Student: The target is an HPt domain-containing protein from Gammaproteobacteria: MECDNQGAHVTELPVFDPQEALRVTGNRAAIATHLLGLFLNELPEARLVITDLAADGEREALRARVHKLAGSAMYCGAVRLLAASRALEAAIEDGAADVDIETGTRSVLDEIGRFIAAAPKMPG

The starting binder is a nanobody, numbered sequentially along its chain: QVQLVETGGGLVQAGGSLRLSCVASGGISSIVMVGWFRQAPGKERDFVAGIFWSDGDTYYQDSVKGRFTISRDNAKNTVYLQMNSLKPEDTAVYYCKALALGVGLGGGSNKVWGRGTLVTVSS

Co-folded model of the target and the binder:
């Protein structure tokens, strides 16, 4: 087991973890399903906003938007997207170089796309 | 530098169709998203439709959903806007815009506009 479980191995995570979604909602499947629906409705707009903020170089606004996205991802079992979002937020907080912020942003945008694409295959 | 050239505008009767093209060149690998915007006389530029370069996901303003389709041809580096069931209120100059990362995050090279193409819909 590697010590990088906090975000360094996003590609080892599933796109959607239904057991985690159920666990974080107190094993209340109806709540988990409802939150998933709200999240899926949020994601297209989030993808557009994050792209625009990154293109404008709006670092703090980008950090804040990604922080919000991470919170939603956590409750929806979007464990790859959560890891990517936390990594980007941390990079911005640490004053990372522009190229690292760009890479992190592309990762978040790609993981949003992957989660949206996975939605028809999700149980329930 | 990404450069964009729009074509396909013209005069069309209400209910008709037009297909706009936006050819992208230079810096193609830095593009994240391409969108169409429009500006009617006396109004601000409004978003119409967008497509993500990596996976082809599309986004539409509510007023054009079901009538307009954005698509791309990767081999030609071209984004299309198919406009059906056109209405007089669709009359505008249509602009193609690219959003890019990796050409400089603080400047105009991250957001690139074409010169626009005029669409006039007659009643």

Where do they meet?

Tutor: On a mostly helical target surface, where Leu48, Thr51, Ala54 and Ala55 offer nonpolar contact among charged residues such as Arg47, Asp52, Asp56, Glu102 and Arg106. All structures and binding effects here are predictions, not experimental results.

Student: What do the replacements L105Q and N110F do in the binder's CDR3?

Tutor: Computed binding goes down. Leu105 rests against target Asp98, whereas glutamine finds no steady partner. Asn110 hydrogen-bonds to the backbone of target Ala55, which phenylalanine's side chain cannot do. Either loss could matter.

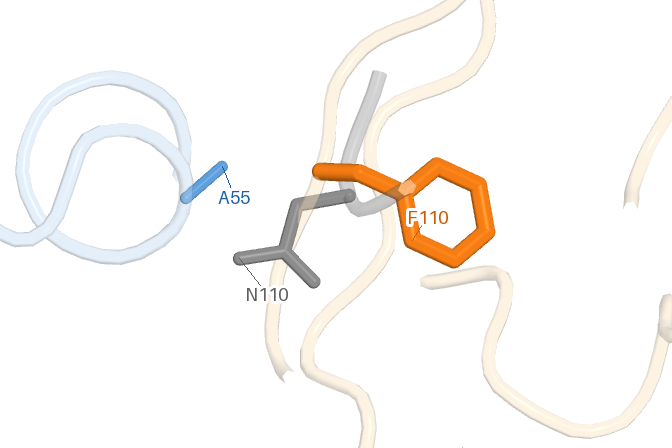
N110F beside target Ala55, with the old side chain gray, the new one orange and target residues blue. In every panel, a dashed line is a polar contact in that particular model; the text follows the consensus of the predictions, so the two can differ.

Student: And S54T with L101I?

Tutor: This mutant is predicted to bind worse than the start. Position 54, in CDR2, only grazes the target either way. Isoleucine at 101 keeps leucine's packing against target Ala54 and Glu102, but not against Thr105 and Arg106. Binder Ser30 and Gly102 also lose backbone hydrogen bonds, suggesting the loops settle differently.

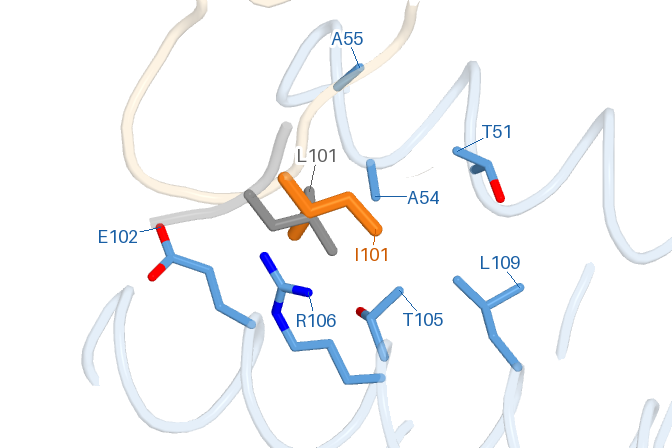
L101I among target Ala54, Glu102, Thr105 and Arg106.

Student: Suppose L101I comes with D55S instead?

Tutor: Computed binding goes down sharply, with no reliable pose. Binder Asp55 forms a salt bridge with target Arg47, and serine lacks the charge for it. That may explain the steeper fall, though Ser54 also differs between these two mutants.

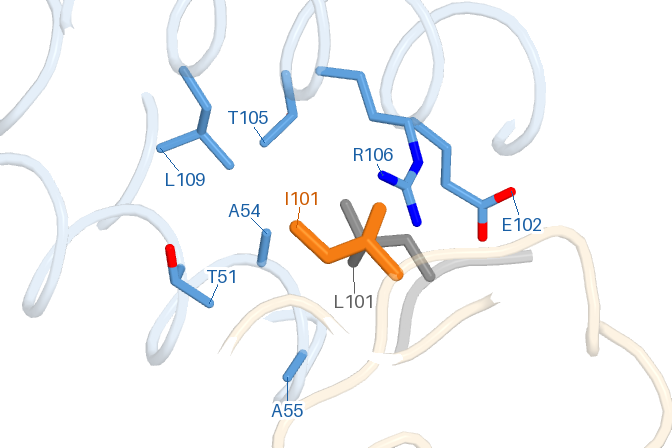
L101I with target Thr51, Ala54, Thr105 and Arg106.

Student: What about A100G and L101H?

Tutor: The pair is predicted to bind far worse, and its placement is uncertain. Binder Ala100 only brushes target Ala55, but glycine could loosen CDR3. Histidine puts a polar ring where leucine nestles between target helices.

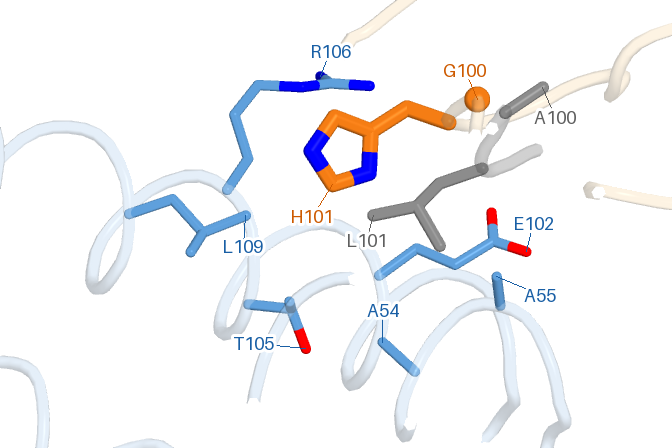
L101H and A100G near target Ala54, Ala55, Thr105 and Arg106.

Student: How do S54R and Y59G fare in CDR2?

Tutor: Computed binding goes down steeply, again without a dependable pose. Glycine removes the binder ring that lies against target Pro44, while the new arginine may be repelled by nearby target Arg47.

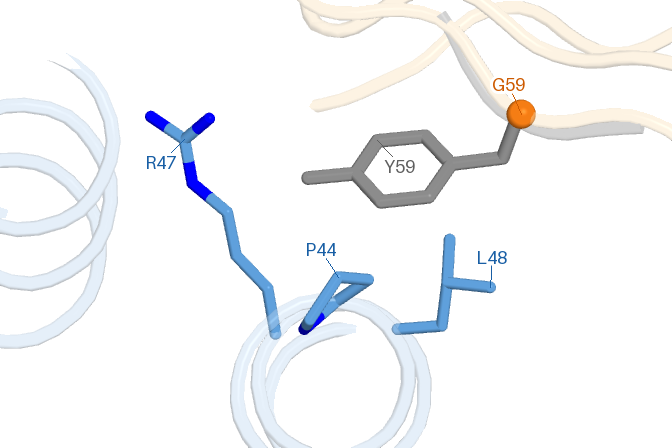
Y59G laid onto the earlier design's pose, beside target Pro44, Arg47 and Leu48.

Student: And D57E with Y59K?

Tutor: They are predicted to bind much worse. Binder Asp57 has a salt bridge with target Arg47, which the longer glutamate hardly touches. Lys59 still meets target Pro44 and adds Leu48 packing and a salt bridge to Glu45, apparently without compensating.

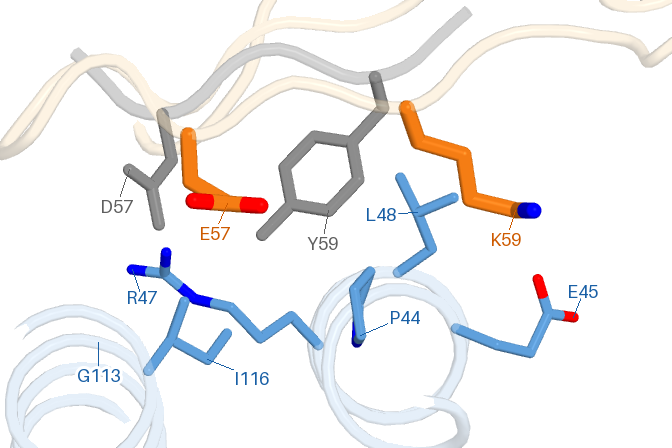
Y59K and D57E with target Pro44, Glu45, Arg47 and Leu48.

Student: What happens with D57Q and G106R?

Tutor: Computed binding goes up greatly, making this the running best. Neutral Gln57 trades the salt bridge with target Arg47 for a hydrogen bond, and binder Tyr59 gains one to the backbone of target Pro44. The binder's new Arg106, like the glycine, has no steady contact here, but either replacement could be responsible.

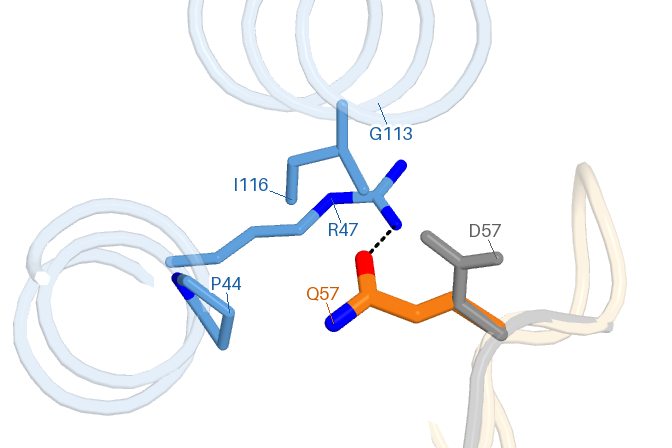
D57Q near target Pro44 and Arg47.

Student: From there, what do Q57E and V103P do?

Tutor: The mutant is predicted to bind far worse. Glu57 loses glutamine's hydrogen bond to target Arg47, and binder Tyr59 swaps its bond to Pro44 for one to Arg47. Glutamate has now twice engaged that arginine poorly, so opposite charge alone seems insufficient. Pro103 just skims target Glu102, where valine has no steady contact, but might distort CDR3.

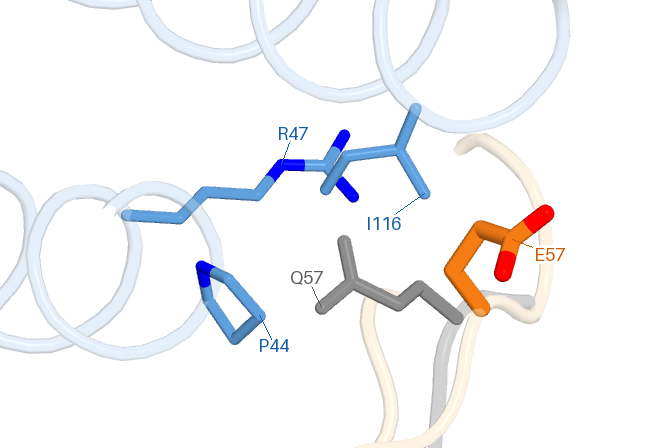
Q57E beside target Pro44, Arg47 and Ile116.

Student: How about F52L and S54I?

Tutor: Computed binding goes down a long way. Leucine still touches target Arg47, as binder Phe52 does, and Ile54 presses against target Asp110. The contacts don't explain the drop well. Perhaps the flat ring suits arginine better, or a greasy side chain suits aspartate poorly.

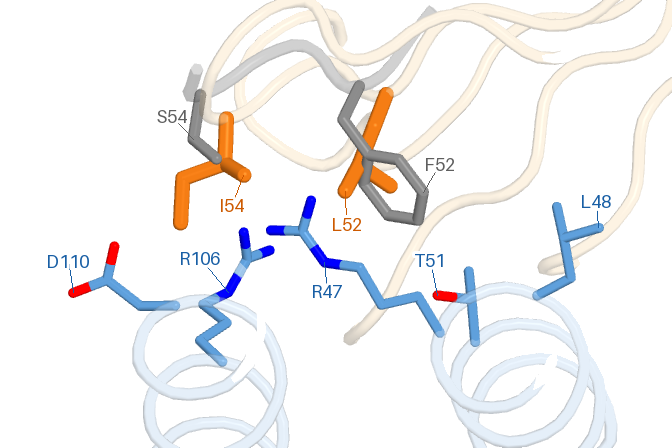
F52L and S54I with target Arg47, Leu48 and Asp110.

Student: And S30W with Y59H?

Tutor: Computed binding stays about level, so the running best stands. Position 30 in CDR1 bonds to target Arg106 through its backbone, which tryptophan preserves. His59 keeps tyrosine's packing on target Pro44 and Leu48 but loses the hydrogen bond, while binder Gln57 gains contact with target Gly113 and Ile116.

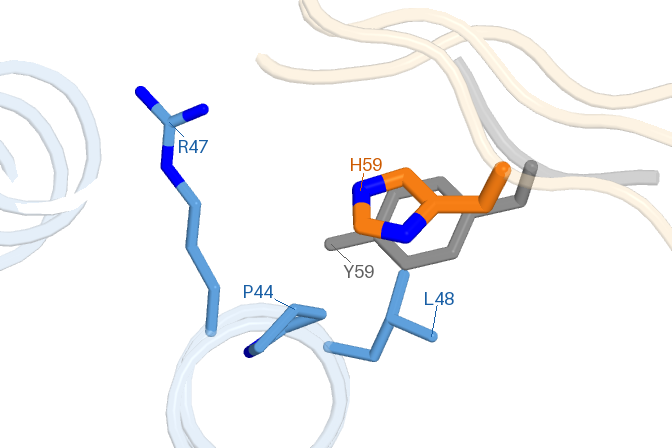
Y59H beside target Pro44, Arg47 and Leu48.

Student: What do F52P and D55N give?

Tutor: A mutant predicted to bind far worse, with no trustworthy pose. Both original residues engage target Arg47. Proline removes the aromatic ring and constrains the backbone, and asparagine removes the salt bridge's negative charge.

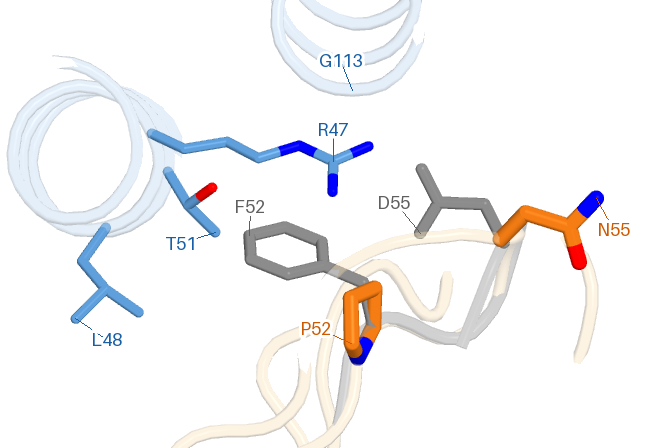
F52P and D55N laid onto the earlier design's pose, near target Arg47, Leu48 and Thr51.

Student: What about L101I with N110G?

Tutor: Computed binding goes up, and both carry forward. Ile101 gives up leucine's packing on target Ala55 and Arg106, keeps Ala54 and Thr105, and adds Thr51 and Glu102. Gly110 replaces asparagine's hydrogen bond to Ala55 with one between backbones, perhaps letting CDR3 lie closer. Binder Ser54 also gains a bond to target Asp110. Given the earlier losses with L101I, its value probably depends on the surrounding residues.

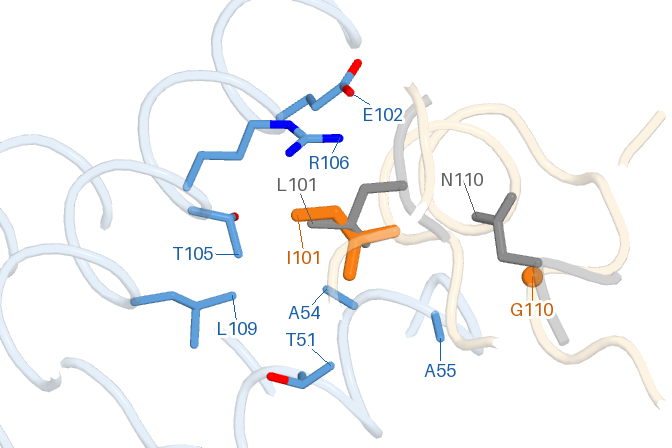
L101I and N110G with target Thr51, Ala54, Ala55, Glu102 and Thr105.

Student: And M33L with W53L?

Tutor: This pair is predicted to bind better and becomes the running best. In CDR1, Leu33 keeps methionine's contact with target Leu48 and adds Thr51, plausibly a snugger nonpolar fit. Neither residue at binder position 53 touches the target steadily, though an indirect effect is possible.

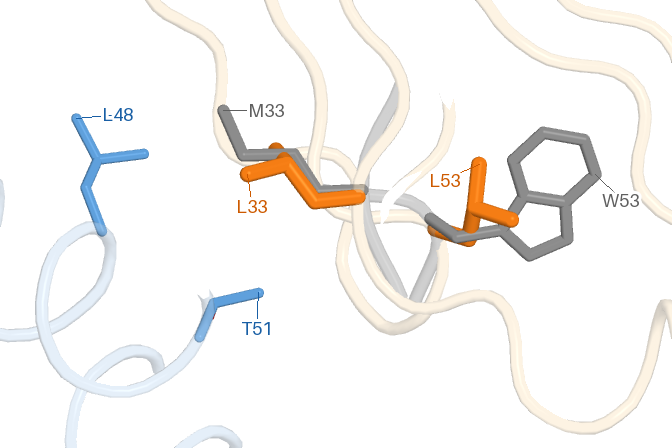
M33L and W53L with target Leu48 and Thr51.

Student: How do R106K and K111Q compare?

Tutor: Computed binding barely moves, and neither is kept. In the running best, binder Arg106 lies against target Asp98 and forms a salt bridge with Glu102; lysine keeps only the Asp98 contact. Gln111 turns Lys111's salt bridges with target Asp52 and Asp56 into hydrogen bonds, which apparently can suffice.

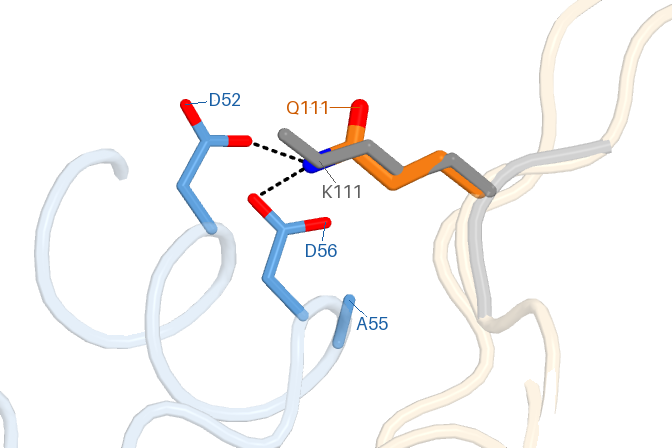
K111Q near target Asp52, Ala55 and Asp56.

Student: And F52T with L99R?

Tutor: Computed binding goes down heavily, and no convincing pose emerges. Threonine is probably too small to cover target Arg47, Leu48 and Thr51 as binder Phe52 does. Arginine brings a long, charged side chain where binder Leu99 sits against target Thr51 and Ala55.

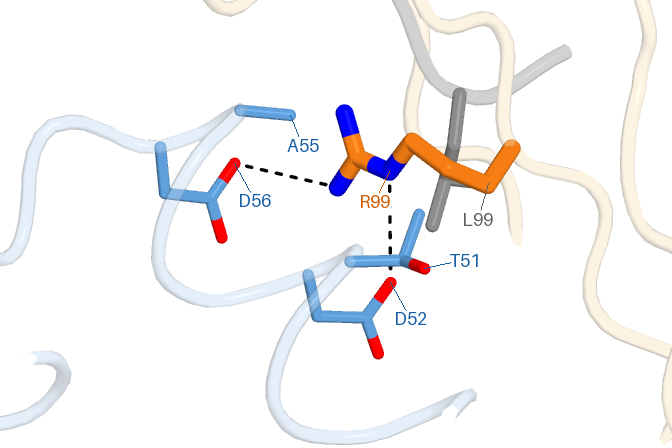
L99R with target Thr51, Asp52, Ala55 and Asp56.

Student: Which design is best overall?

Tutor: The one carrying M33L, W53L, D57Q, L101I, G106R and N110G, predicted to bind far better than the start, with a confidently modelled interface: QVQLVETGGGLVQAGGSLRLSCVASGGISSIVLVGWFRQAPGKERDFVAGIFLSDGQTYYQDSVKGRFTISRDNAKNTVYLQMNSLKPEDTAVYYCKALAIGVGLRGGSGKVWGRGTLVTVSS

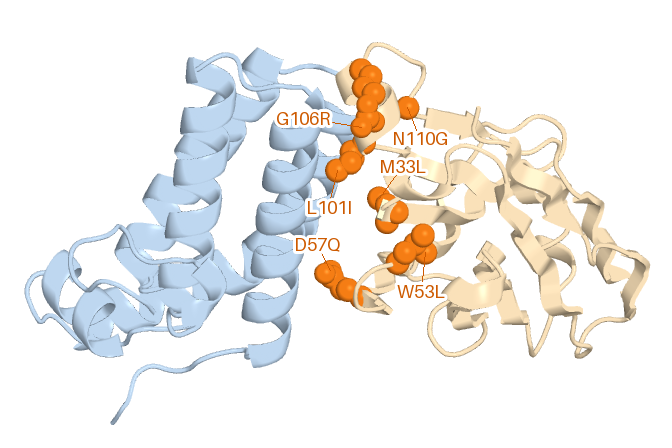
The final complex, target pale blue and binder pale orange, with side chains that differ from the start as orange spheres.

Student: So what does this target want from a binder?

Tutor: Replacements come in pairs, so single-position lessons are inferences. The predictions favor surrounding target Arg47 with aromatic Phe52, negative Asp55 and neutral, hydrogen-bonding Gln57, plus a ring at 59, tyrosine or histidine, against Pro44 and Leu48. They favor aliphatic side chains at binder positions 33, 99 and 101 over target Leu48, Thr51, Ala54 and Ala55, with Leu105 alongside and Gly110 able to bond to Ala55's backbone. The target's acidic edge accepts positive or hydrogen-bonding partners at binder positions 106 and 111.

The predictions argue against shrinking binder Phe52, neutralizing Asp55, using glutamate at 57, removing the ring at 59, or placing polar or charged side chains at 99 and 101.